Engineer: A tryptophan offers its broad ring from a helix at this site, in a helix-turn-helix transcriptional regulator from Neisseriaceae. The binder is a nanobody, numbered sequentially rather than by an antibody scheme.

Target: MKINEKIKWIRERSGLSQEGMAEKLGLATSTYSKMEQGRINISLQRLEKIASILGMNTVDLLENGGHLVCLVSENNSSNYYGVSAELSAELERYKLMLQHKDELIEKQRELLEQQKRELAALNEIIALMKGRSS

Starting binder: EVQLQASGGGLVQAGGSLRLSCAASRSIFGAVGRGWYRQAPGKQRELVASINNNGDTNYPDSVKGRFAISRDNAENTVYLQMNSLKPEDTAVYYCNTRTVSVREFWGQGTQVTVSS

The two are predicted to dock like this:
């Protein structure tokens, strides 16, 4: 269950309206509603306030999907099933992304050095064609 | 296995009072709140009182000011004090417990009948 769905589930069973939650958070009701729909991200600071309003620890909200919610916001896909297993998989995915970007950077450097050598060679040819020997 | 047992229902005249009890057979790990619901024949089950771990309570407008939820954590028991009862309060009343893992435990219902 995604964290936005978990918050909705607990709020409804606490007898709190979206208007009531928004008021306690200092937000417009429409802004809070979008948070529950998963249309906007919920910051850690807002999660702490939400947990306090619901009578929970922030860790209790994060237990099934807090880390997944943060990671999902960055790549837009996830299912929460277990904290350590899901976190480990997401960390491995980020490692692979960083490795790929490092490889691209190295290839770009190599291309730039090749282009520099080609420009130098062309400049030498132009100088020879103009009769310059030094 | 956790069992919730609701009791205290019965027949009462309009304007009267009842106190419902809901005892859990043991502490429920991960509990984040307790609630009372009611269901009249042909209607959907509705929340009538909730209490969270901070002791914060919430009620729908239909019962606000007349119903009061309280708890005794040492006895794993939650109570619903129902005052100024109306015939429209007639229903089967259920207690529940909700958990951090988005799970609910429900008690067996207790009948409350309010005569005019």
């Amino acid at each position: 269950m995604k964290i936005n769905e978990k918050i909705k589930w607990i709020r409804e069973r606490s007898g709190l309206s979206q208007e009531g939650m928004a008021e306690k958070l200092g937000l417009a009701t429409s802004t809070y509603s979008k948070m529950e729909q998963g249309r906007i991200n919920i910051s850690l600071q807002r999660l702490e306030k939400i947990a306090s309003i619901l009578g929970m620890n922030t860790v209790d909200l994060l237990e099934n999907g807090g880390h997944l919610v943060c990671l999902v916001s960055e790549n837009n896909s996830s299912n929460y099933y277990g904290v350590s297993a899901e976190l480990s998989a997401e960390l491995e995915r980020y490692k692979l992304m960083l490795q790929h970007k490092d490889e691209l950077i190295e290839k770009q450097r190599e291309l730039l050095e090749q282009q520099k050598r080609e420009l130098a060679a062309l400049n030498e040819i132009i100088a020879l064609m103009k009769g310059r020997s030094s | 296995e956790v069992q919730l047992q609701a009791s205290g229902g019965g027949l009462v005249q309009a304007g009267g009072s009842l106190r419902l009890s809901c005892a859990a057979s043991r502490s429920i790990f991960g509990a984040v709140g307790r609630g009372w619901y009611r269901q009249a024949p042909g209607k959907q089950r509705e929340l009538v009182a909730s209490i969270n771990n901070n002791g914060d309570t919430n009620y729908p407008d239909s019962v606000k000011g007349r119903f009061a939820i309280s708890r005794d954590n040492a006895e794993n028991t939650v109570y619903l004090q129902m005052n100024s009862l109306k015939p429209e309060d007639t229903a089967v009343y259920y207690c529940n417990t909700r958990t951090v893992s988005v799970r609910e435990f429900w008690g067996q219902g207790t009948q409350v009948t309010v005569s005019s």

How do they meet?

Analyst: The binder's CDR3 lies against the target's Trp9 and Arg13, while CDR2 meets Ser14 and the stretch around Leu54. All structures and outcomes here are computed, so experiments might show something different.

Engineer: Mutations are always in the binder, contact partners are the target's, and the incumbent is the best design so far. What about p.Asn54His in CDR2, with p.Ser101Ala and p.Val102Tyr in CDR3?

Analyst: Asn54 hydrogen-bonds to Ser52's backbone and touches Gly55, Ser101 has no stable partner, and Val102 contacts Met1, Lys6 and Trp9. The mutant underperforms in silico. No reliable pose emerges; tyrosine may crowd valine's space, but its effect isn't separable.

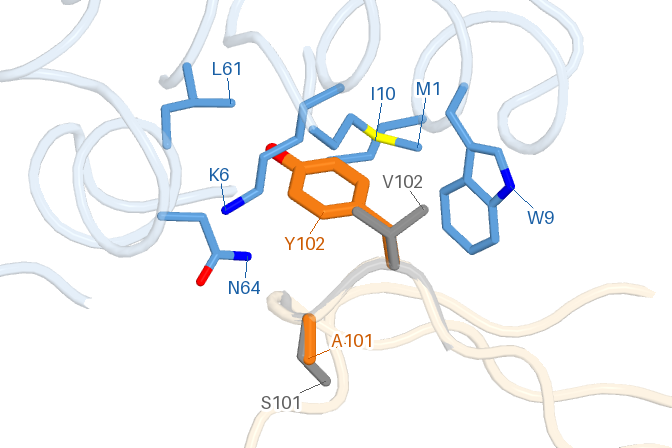
Binder p.Val102Tyr and p.Ser101Ala on the earlier pose near target Met1, Lys6 and Trp9, with old side chains gray, new ones orange and target residues blue. Throughout, dashed lines are the polar contacts of just the one model drawn; some don't hold up in repeat predictions, and the text doesn't count them.

Engineer: And p.Asn54Ala, p.Asp56Glu and p.Thr99Ala?

Analyst: Besides Asn54's contacts, CDR2's Asp56 grazes Ile53 and CDR3's Thr99 grazes Trp9. This underperforms badly in silico. Its placement is uncertain, and losing Asn54's hydrogen bond is only one possible cause.

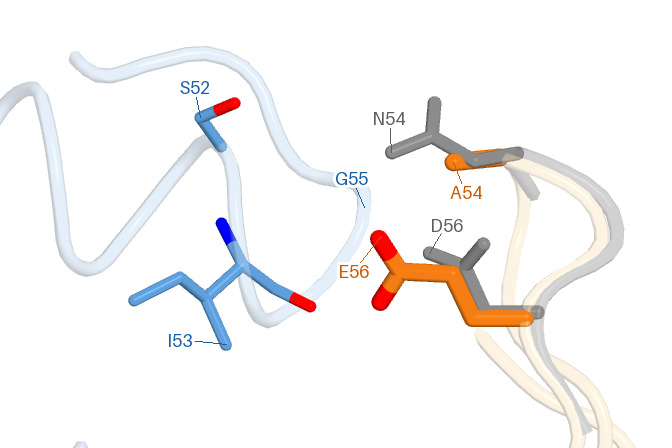
Binder p.Asn54Ala and p.Asp56Glu on the earlier pose, near target Ser52, Ile53 and Gly55.

Engineer: What does p.Arg98Phe do alone?

Analyst: Arg98, in CDR3, lies against Trp9, Arg13 and Ser14, hydrogen-bonding to Ser14 and Arg13's backbone. The mutant outperforms the incumbent by a wide margin in silico and replaces it. Phe98 packs against Trp9 and Arg13 without those bonds. Binder Val100 gains Met56, while CDR2 loosens around Leu54 and Gly55. A neutral ring probably suits tryptophan and avoids putting a positive charge beside Arg13.

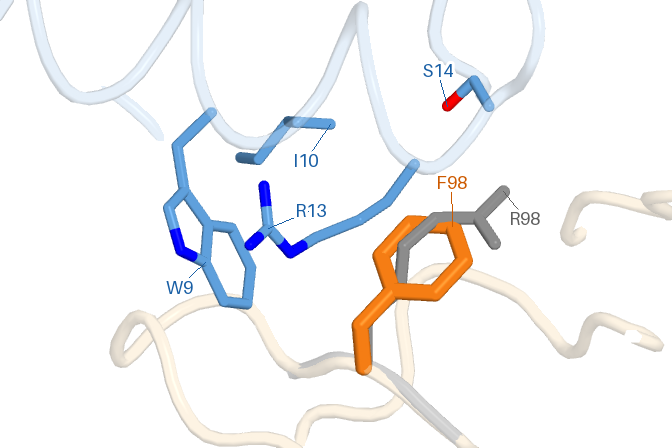
Binder p.Arg98Phe beside target Trp9 and Arg13, with the old binder on the new pose.

Engineer: How about p.Phe29Ser, p.Asn52Leu and p.Ser101Arg?

Analyst: CDR1's Phe29 and CDR3's Ser101 lack lasting contacts; CDR2's Asn52 now just brushes Ile53, Leu54 and Gly55. In silico the trio outperforms the incumbent, and all three carry forward. Leu52 settles against Ser14 and Leu54, Arg101 skims Gln99, and Ser29 stays free. Binder Asn54 trades its hydrogen bond for contact with Gly55. Leucine's nonpolar packing could explain the gain, though it isn't isolated.

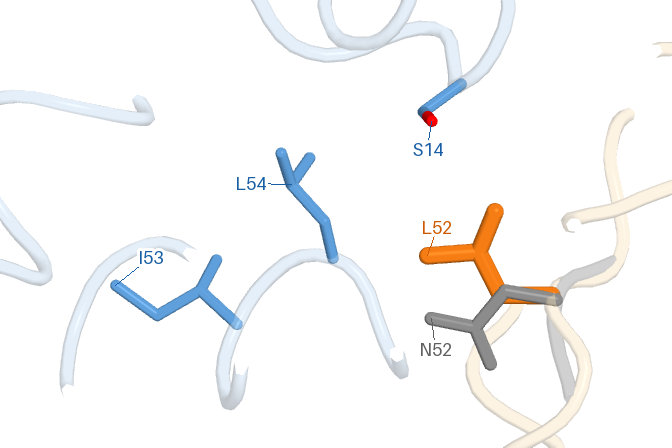
Binder p.Asn52Leu near target Ser14, Ile53 and Leu54, with the old binder on the new pose.

Engineer: Consider p.Ser50Asn, p.Phe98Val and p.Glu104Asp.

Analyst: CDR2's Ser50 touches Ser14 and hydrogen-bonds to its backbone. Phe98 and CDR3's Glu104 both contact Trp9 and Arg13, with Glu104 salt-bridging the arginine. The combination underperforms severely in silico. No dependable pose remains, perhaps because valine covers less than the ring.

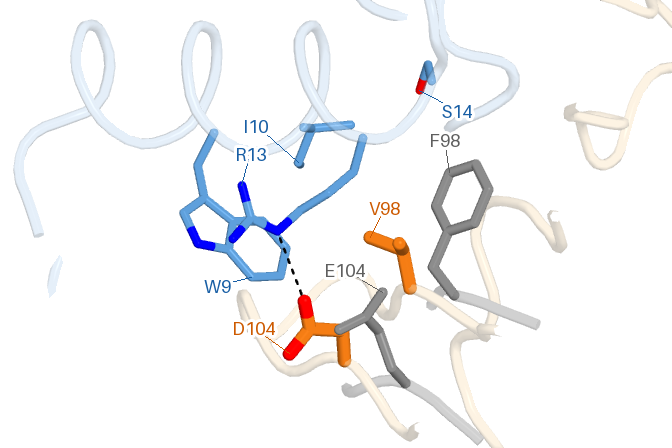
Binder p.Phe98Val and p.Glu104Asp near target Trp9, Arg13 and Ser14.

Engineer: What of p.Leu52Tyr, p.Phe98Gln and p.Val102Tyr?

Analyst: Leu52 rests on Ser14 and Leu54, while Phe98 and Val102 share Trp9. In silico, this underperforms heavily. With no trustworthy pose, I can only suspect crowding by the tyrosines or the loss of phenylalanine.

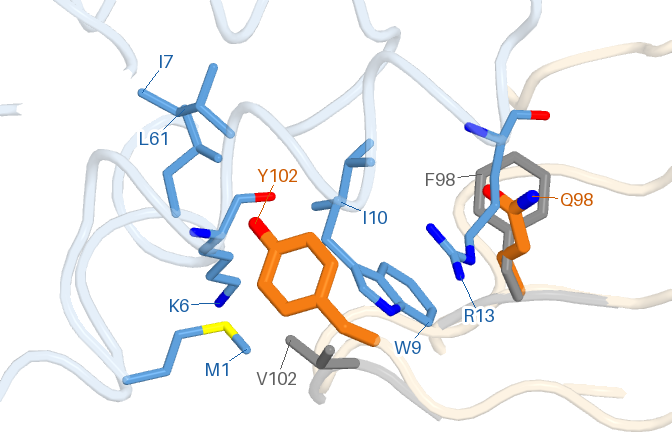
Binder p.Val102Tyr and p.Phe98Gln on the earlier pose, near target Lys6, Trp9 and Arg13.

Engineer: And p.Leu52Ile, p.Phe98Leu and p.Arg101His?

Analyst: Leu52 and Phe98 have those same partners, and Arg101 skims Gln99. The mutant underperforms sharply in silico. Ile52 keeps Leu54 but loses Ser14, Leu98 retains Trp9 and Arg13, and His101 brushes Glu63. So much survives that side-chain shape may be the issue.

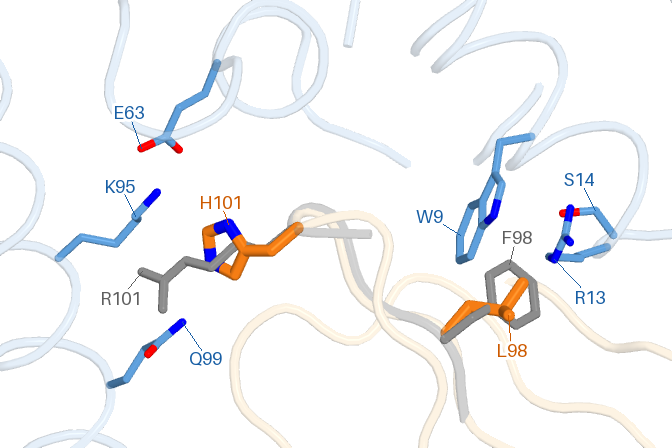
Binder p.Phe98Leu and p.Arg101His near target Trp9, Arg13, Glu63 and Gln99, with the old binder on the new pose.

Engineer: How do p.Arg26Asn, p.Val100Thr and p.Arg103Lys fare?

Analyst: CDR1's Arg26 has no regular partner. In CDR3, Val100 contacts Met56 and Asp60 and hydrogen-bonds through its backbone to Lys6; Arg103 grazes Trp9. The mutant roughly ties in silico, so the incumbent stays. Contacts are unchanged, plausibly because threonine mimics valine's shape and lysine keeps the charge.

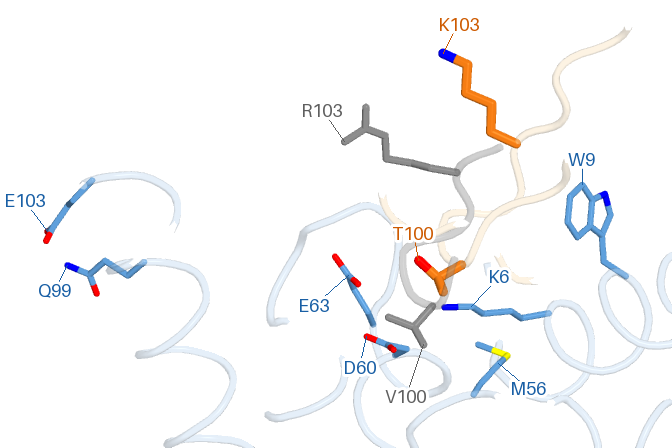
Binder p.Val100Thr and p.Arg103Lys near target Lys6, Trp9, Met56 and Asp60.

Engineer: What about p.Val32Phe?

Analyst: Val32, in CDR1, sits against Met56. Phenylalanine underperforms it in silico. The ring adds Ile10 and Gly55, but binder Leu52 loses Leu54 and binder Asn54 loses Gly55. The extra bulk seems to displace CDR2.

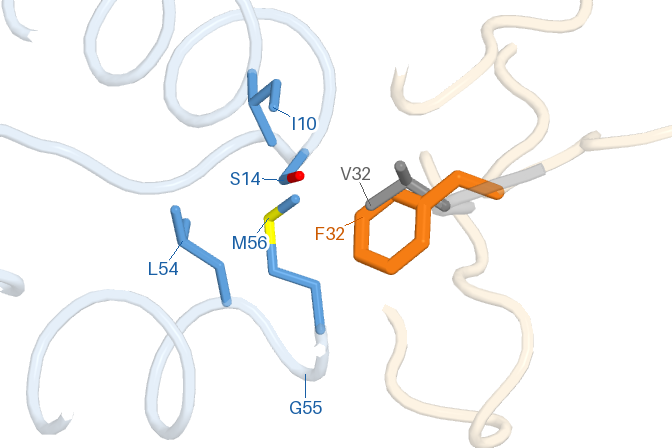
Binder p.Val32Phe among target Ile10, Leu54, Gly55 and Met56.

Engineer: Take p.Val32Ile, p.Phe98His and p.Arg101Ser.

Analyst: The old residues meet Met56, the Trp9 and Arg13 pair, and marginally Gln99, respectively. Together the replacements underperform in silico. Ile32 adds Ile10, His98 keeps both partners, and Ser101 loses touch. Histidine's smaller, more polar ring may fit less well, though the blame could be shared.

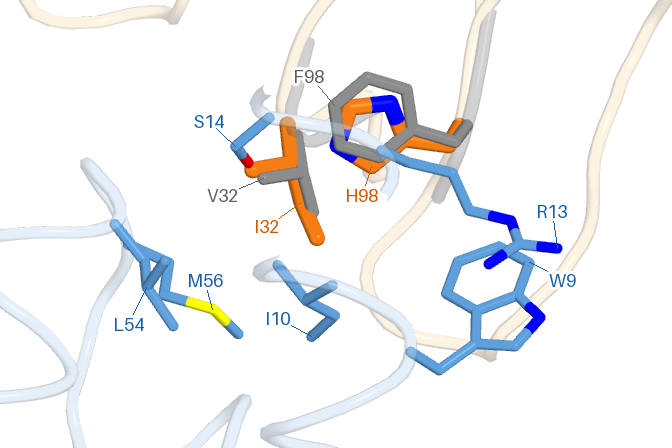
Binder p.Phe98His and p.Val32Ile near target Trp9, Ile10, Arg13 and Met56.

Engineer: And p.Glu104Asp by itself?

Analyst: Glu104 leans on Trp9 and Arg13 and forms the salt bridge. In silico the mutant is about level with the incumbent, which stays. Asp104 preserves all of this, so a shorter acid apparently still reaches.

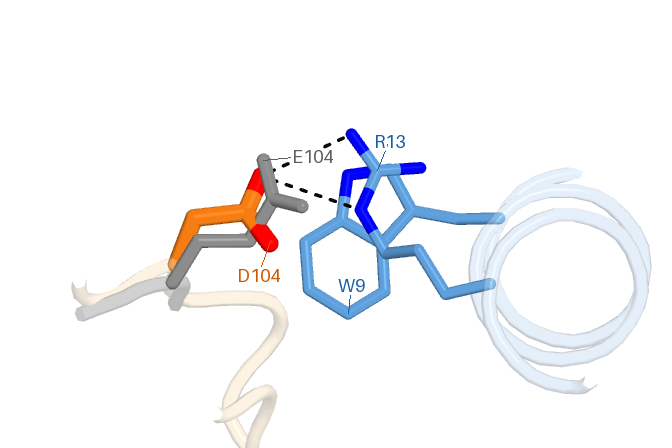
Binder p.Glu104Asp beside target Trp9 and Arg13.

Engineer: What about p.Glu104Gly?

Analyst: It replaces that same salt-bridging glutamate, and underperforms drastically in silico. No convincing pose is found. Since aspartate is tolerated, the missing acid is a likely cause, though glycine may also loosen the loop.

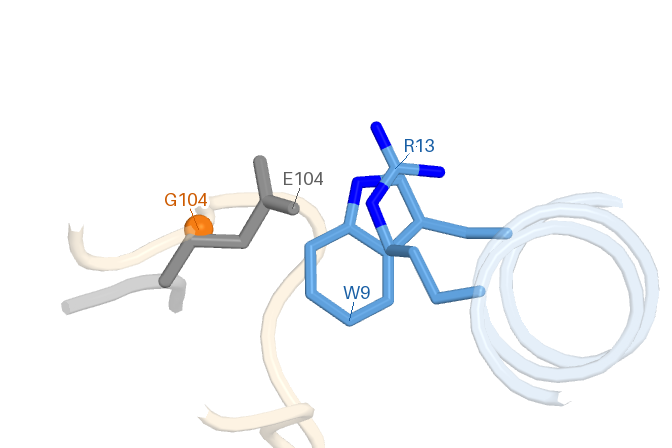
Binder p.Glu104Gly on the earlier pose, beside target Trp9 and Arg13.

Engineer: How about p.Leu52Thr, p.Phe98Gln and p.Thr99Tyr?

Analyst: Leu52 covers Ser14 and Leu54, Phe98 covers Trp9 and Arg13, and Thr99 scarcely reaches Trp9. This set underperforms by a long way in silico. The pose is unresolved, possibly because two nonpolar contacts turn polar at once.

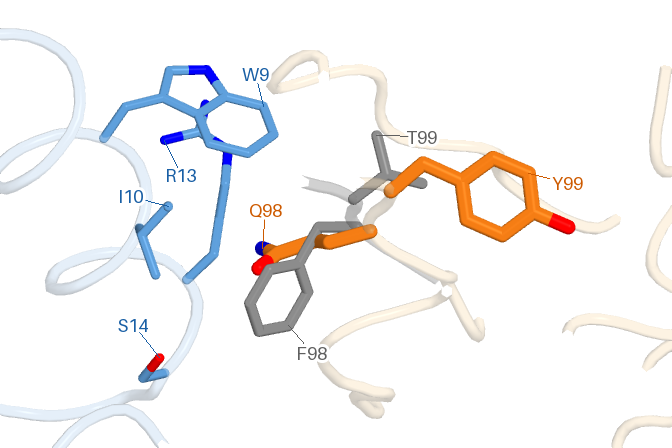
Binder p.Phe98Gln and p.Thr99Tyr on the earlier pose, near target Trp9 and Arg13.

Engineer: And p.Phe98Leu alone?

Analyst: Phe98's ring lies against Trp9 and Arg13. In silico, leucine underperforms it greatly. Both contacts persist, and binder Asn54 even regains its bond to Ser52's backbone, so the contacts alone don't explain it. I infer that a broad, flat ring matters beyond simple hydrophobicity.

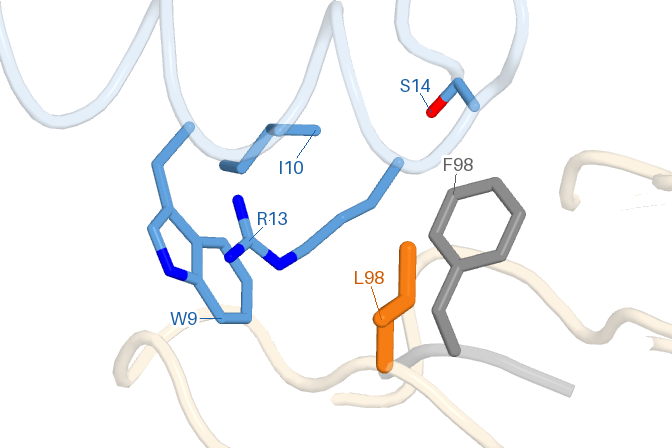
Binder p.Phe98Leu near target Trp9, Ile10, Arg13 and Ser14.

Engineer: What happens with p.Arg26Tyr, p.Ser50Val and p.Val100Tyr?

Analyst: Arg26 is unengaged, Ser50 bonds to Ser14's backbone, and Val100 meets Lys6, Met56 and Asp60. The mutant outperforms the incumbent in silico and takes over. Tyr26 reaches Arg109, Val50 touches Ser14 without the hydrogen bond, and Tyr100 keeps Lys6 and Asp60 but drops Met56. Tyr26 may help by widening the interface, though no mutation earns sole credit.

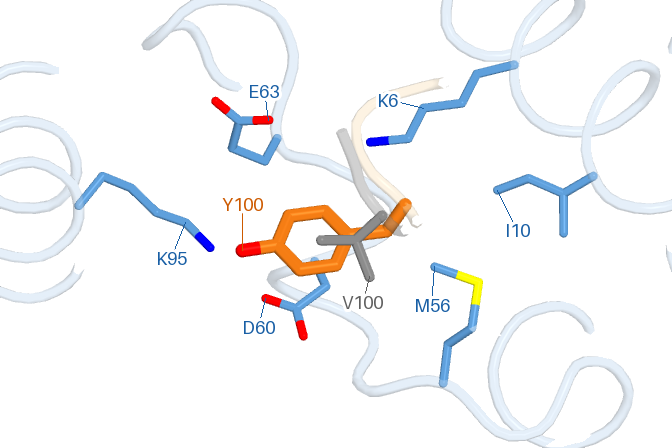
Binder p.Val100Tyr near target Lys6, Met56 and Asp60, with the old binder on the new pose.

Engineer: And p.Tyr26Phe, p.Ser29Leu and p.Tyr100Pro?

Analyst: Tyr26 rests on Arg109, Ser29 now hydrogen-bonds to Asp102, and Tyr100 meets Lys6 and Asp60. These mutations underperform in silico. Phe26 shifts to Ile105, Leu29 has no steady partner, and Pro100 keeps tyrosine's contacts while adding Met56. Losing CDR1's hold on Arg109 and Asp102 may be the cost.

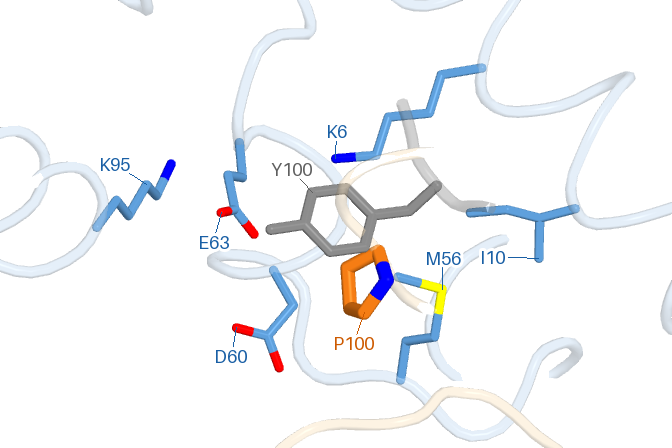
Binder p.Tyr100Pro near target Lys6, Met56 and Asp60.

Engineer: What of p.Val50Gln, p.Asn58Leu and p.Glu104Gly?

Analyst: Val50 touches Ser14, CDR2's Asn58 bonds to Ser14's backbone and contacts Gly15, and Glu104 pairs with Arg13. In silico the mutant underperforms steeply. It has no credible pose. Gly104 has that effect alone in the earlier background, so the other two are hard to judge.

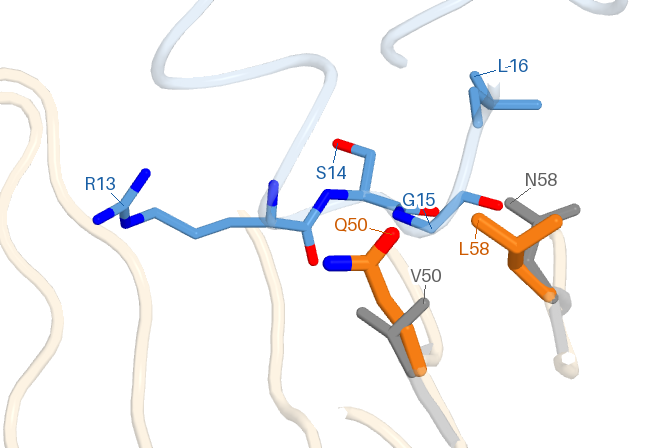
Binder p.Asn58Leu and p.Val50Gln on the earlier pose, near target Ser14, Gly15 and Leu16.

Engineer: And p.Arg103Leu?

Analyst: Arg103 only grazes Trp9. The mutant underperforms in silico. Leu103 grazes it too, so contacts offer no explanation. Positive charge may matter, given the earlier tie involving lysine.

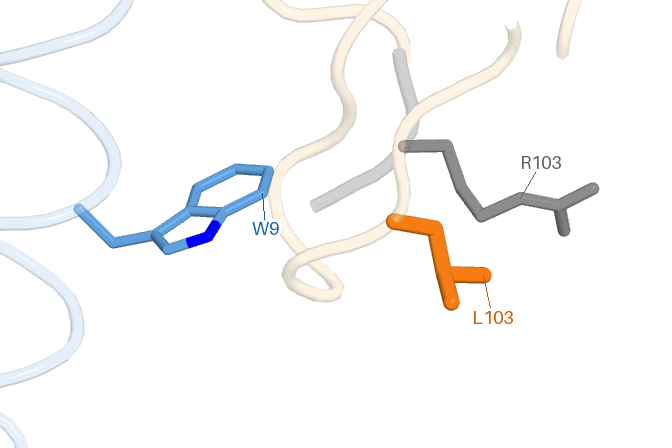
Binder p.Arg103Leu beside target Trp9.

Engineer: Which design comes out best?

Analyst: The incumbent carrying p.Arg26Tyr, p.Phe29Ser, p.Ser50Val, p.Asn52Leu, p.Arg98Phe, p.Val100Tyr and p.Ser101Arg. It far outperforms the start in silico, with a confidently predicted interface.

Its sequence: EVQLQASGGGLVQAGGSLRLSCAASYSISGAVGRGWYRQAPGKQRELVAVILNNGDTNYPDSVKGRFAISRDNAENTVYLQMNSLKPEDTAVYYCNTFTYRVREFWGQGTQVTVSS

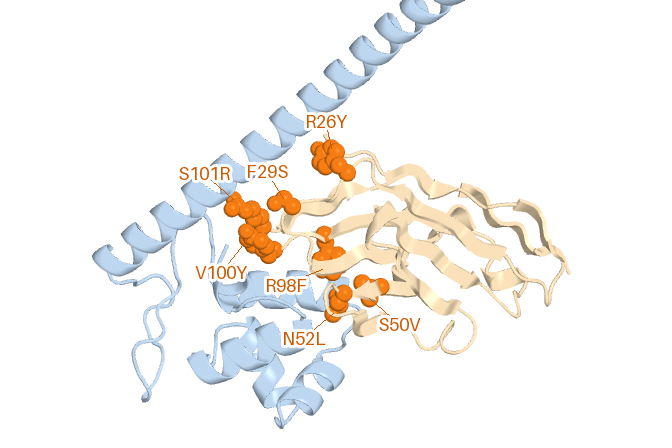
The final complex, with the target pale blue, the binder pale orange and side chains differing from the start as orange spheres.

Engineer: So what does this target want?

Analyst: Above all, the predictions favor binder Phe98 and an acid at 104, both against the target's Trp9 and Arg13. Binder Val102 also covers Trp9, and position 100 bonds to Lys6 through its backbone with varied side chains. A compact valine at 32 suits Met56.

With less certainty, they favor binder Val50, Leu52 and Asn58 around the target's Ser14, plus Tyr26 and Ser29 reaching its Arg109 and Asp102. They disfavor arginine or leucine at binder position 98, glycine at 104, phenylalanine at 32 and leucine at 103.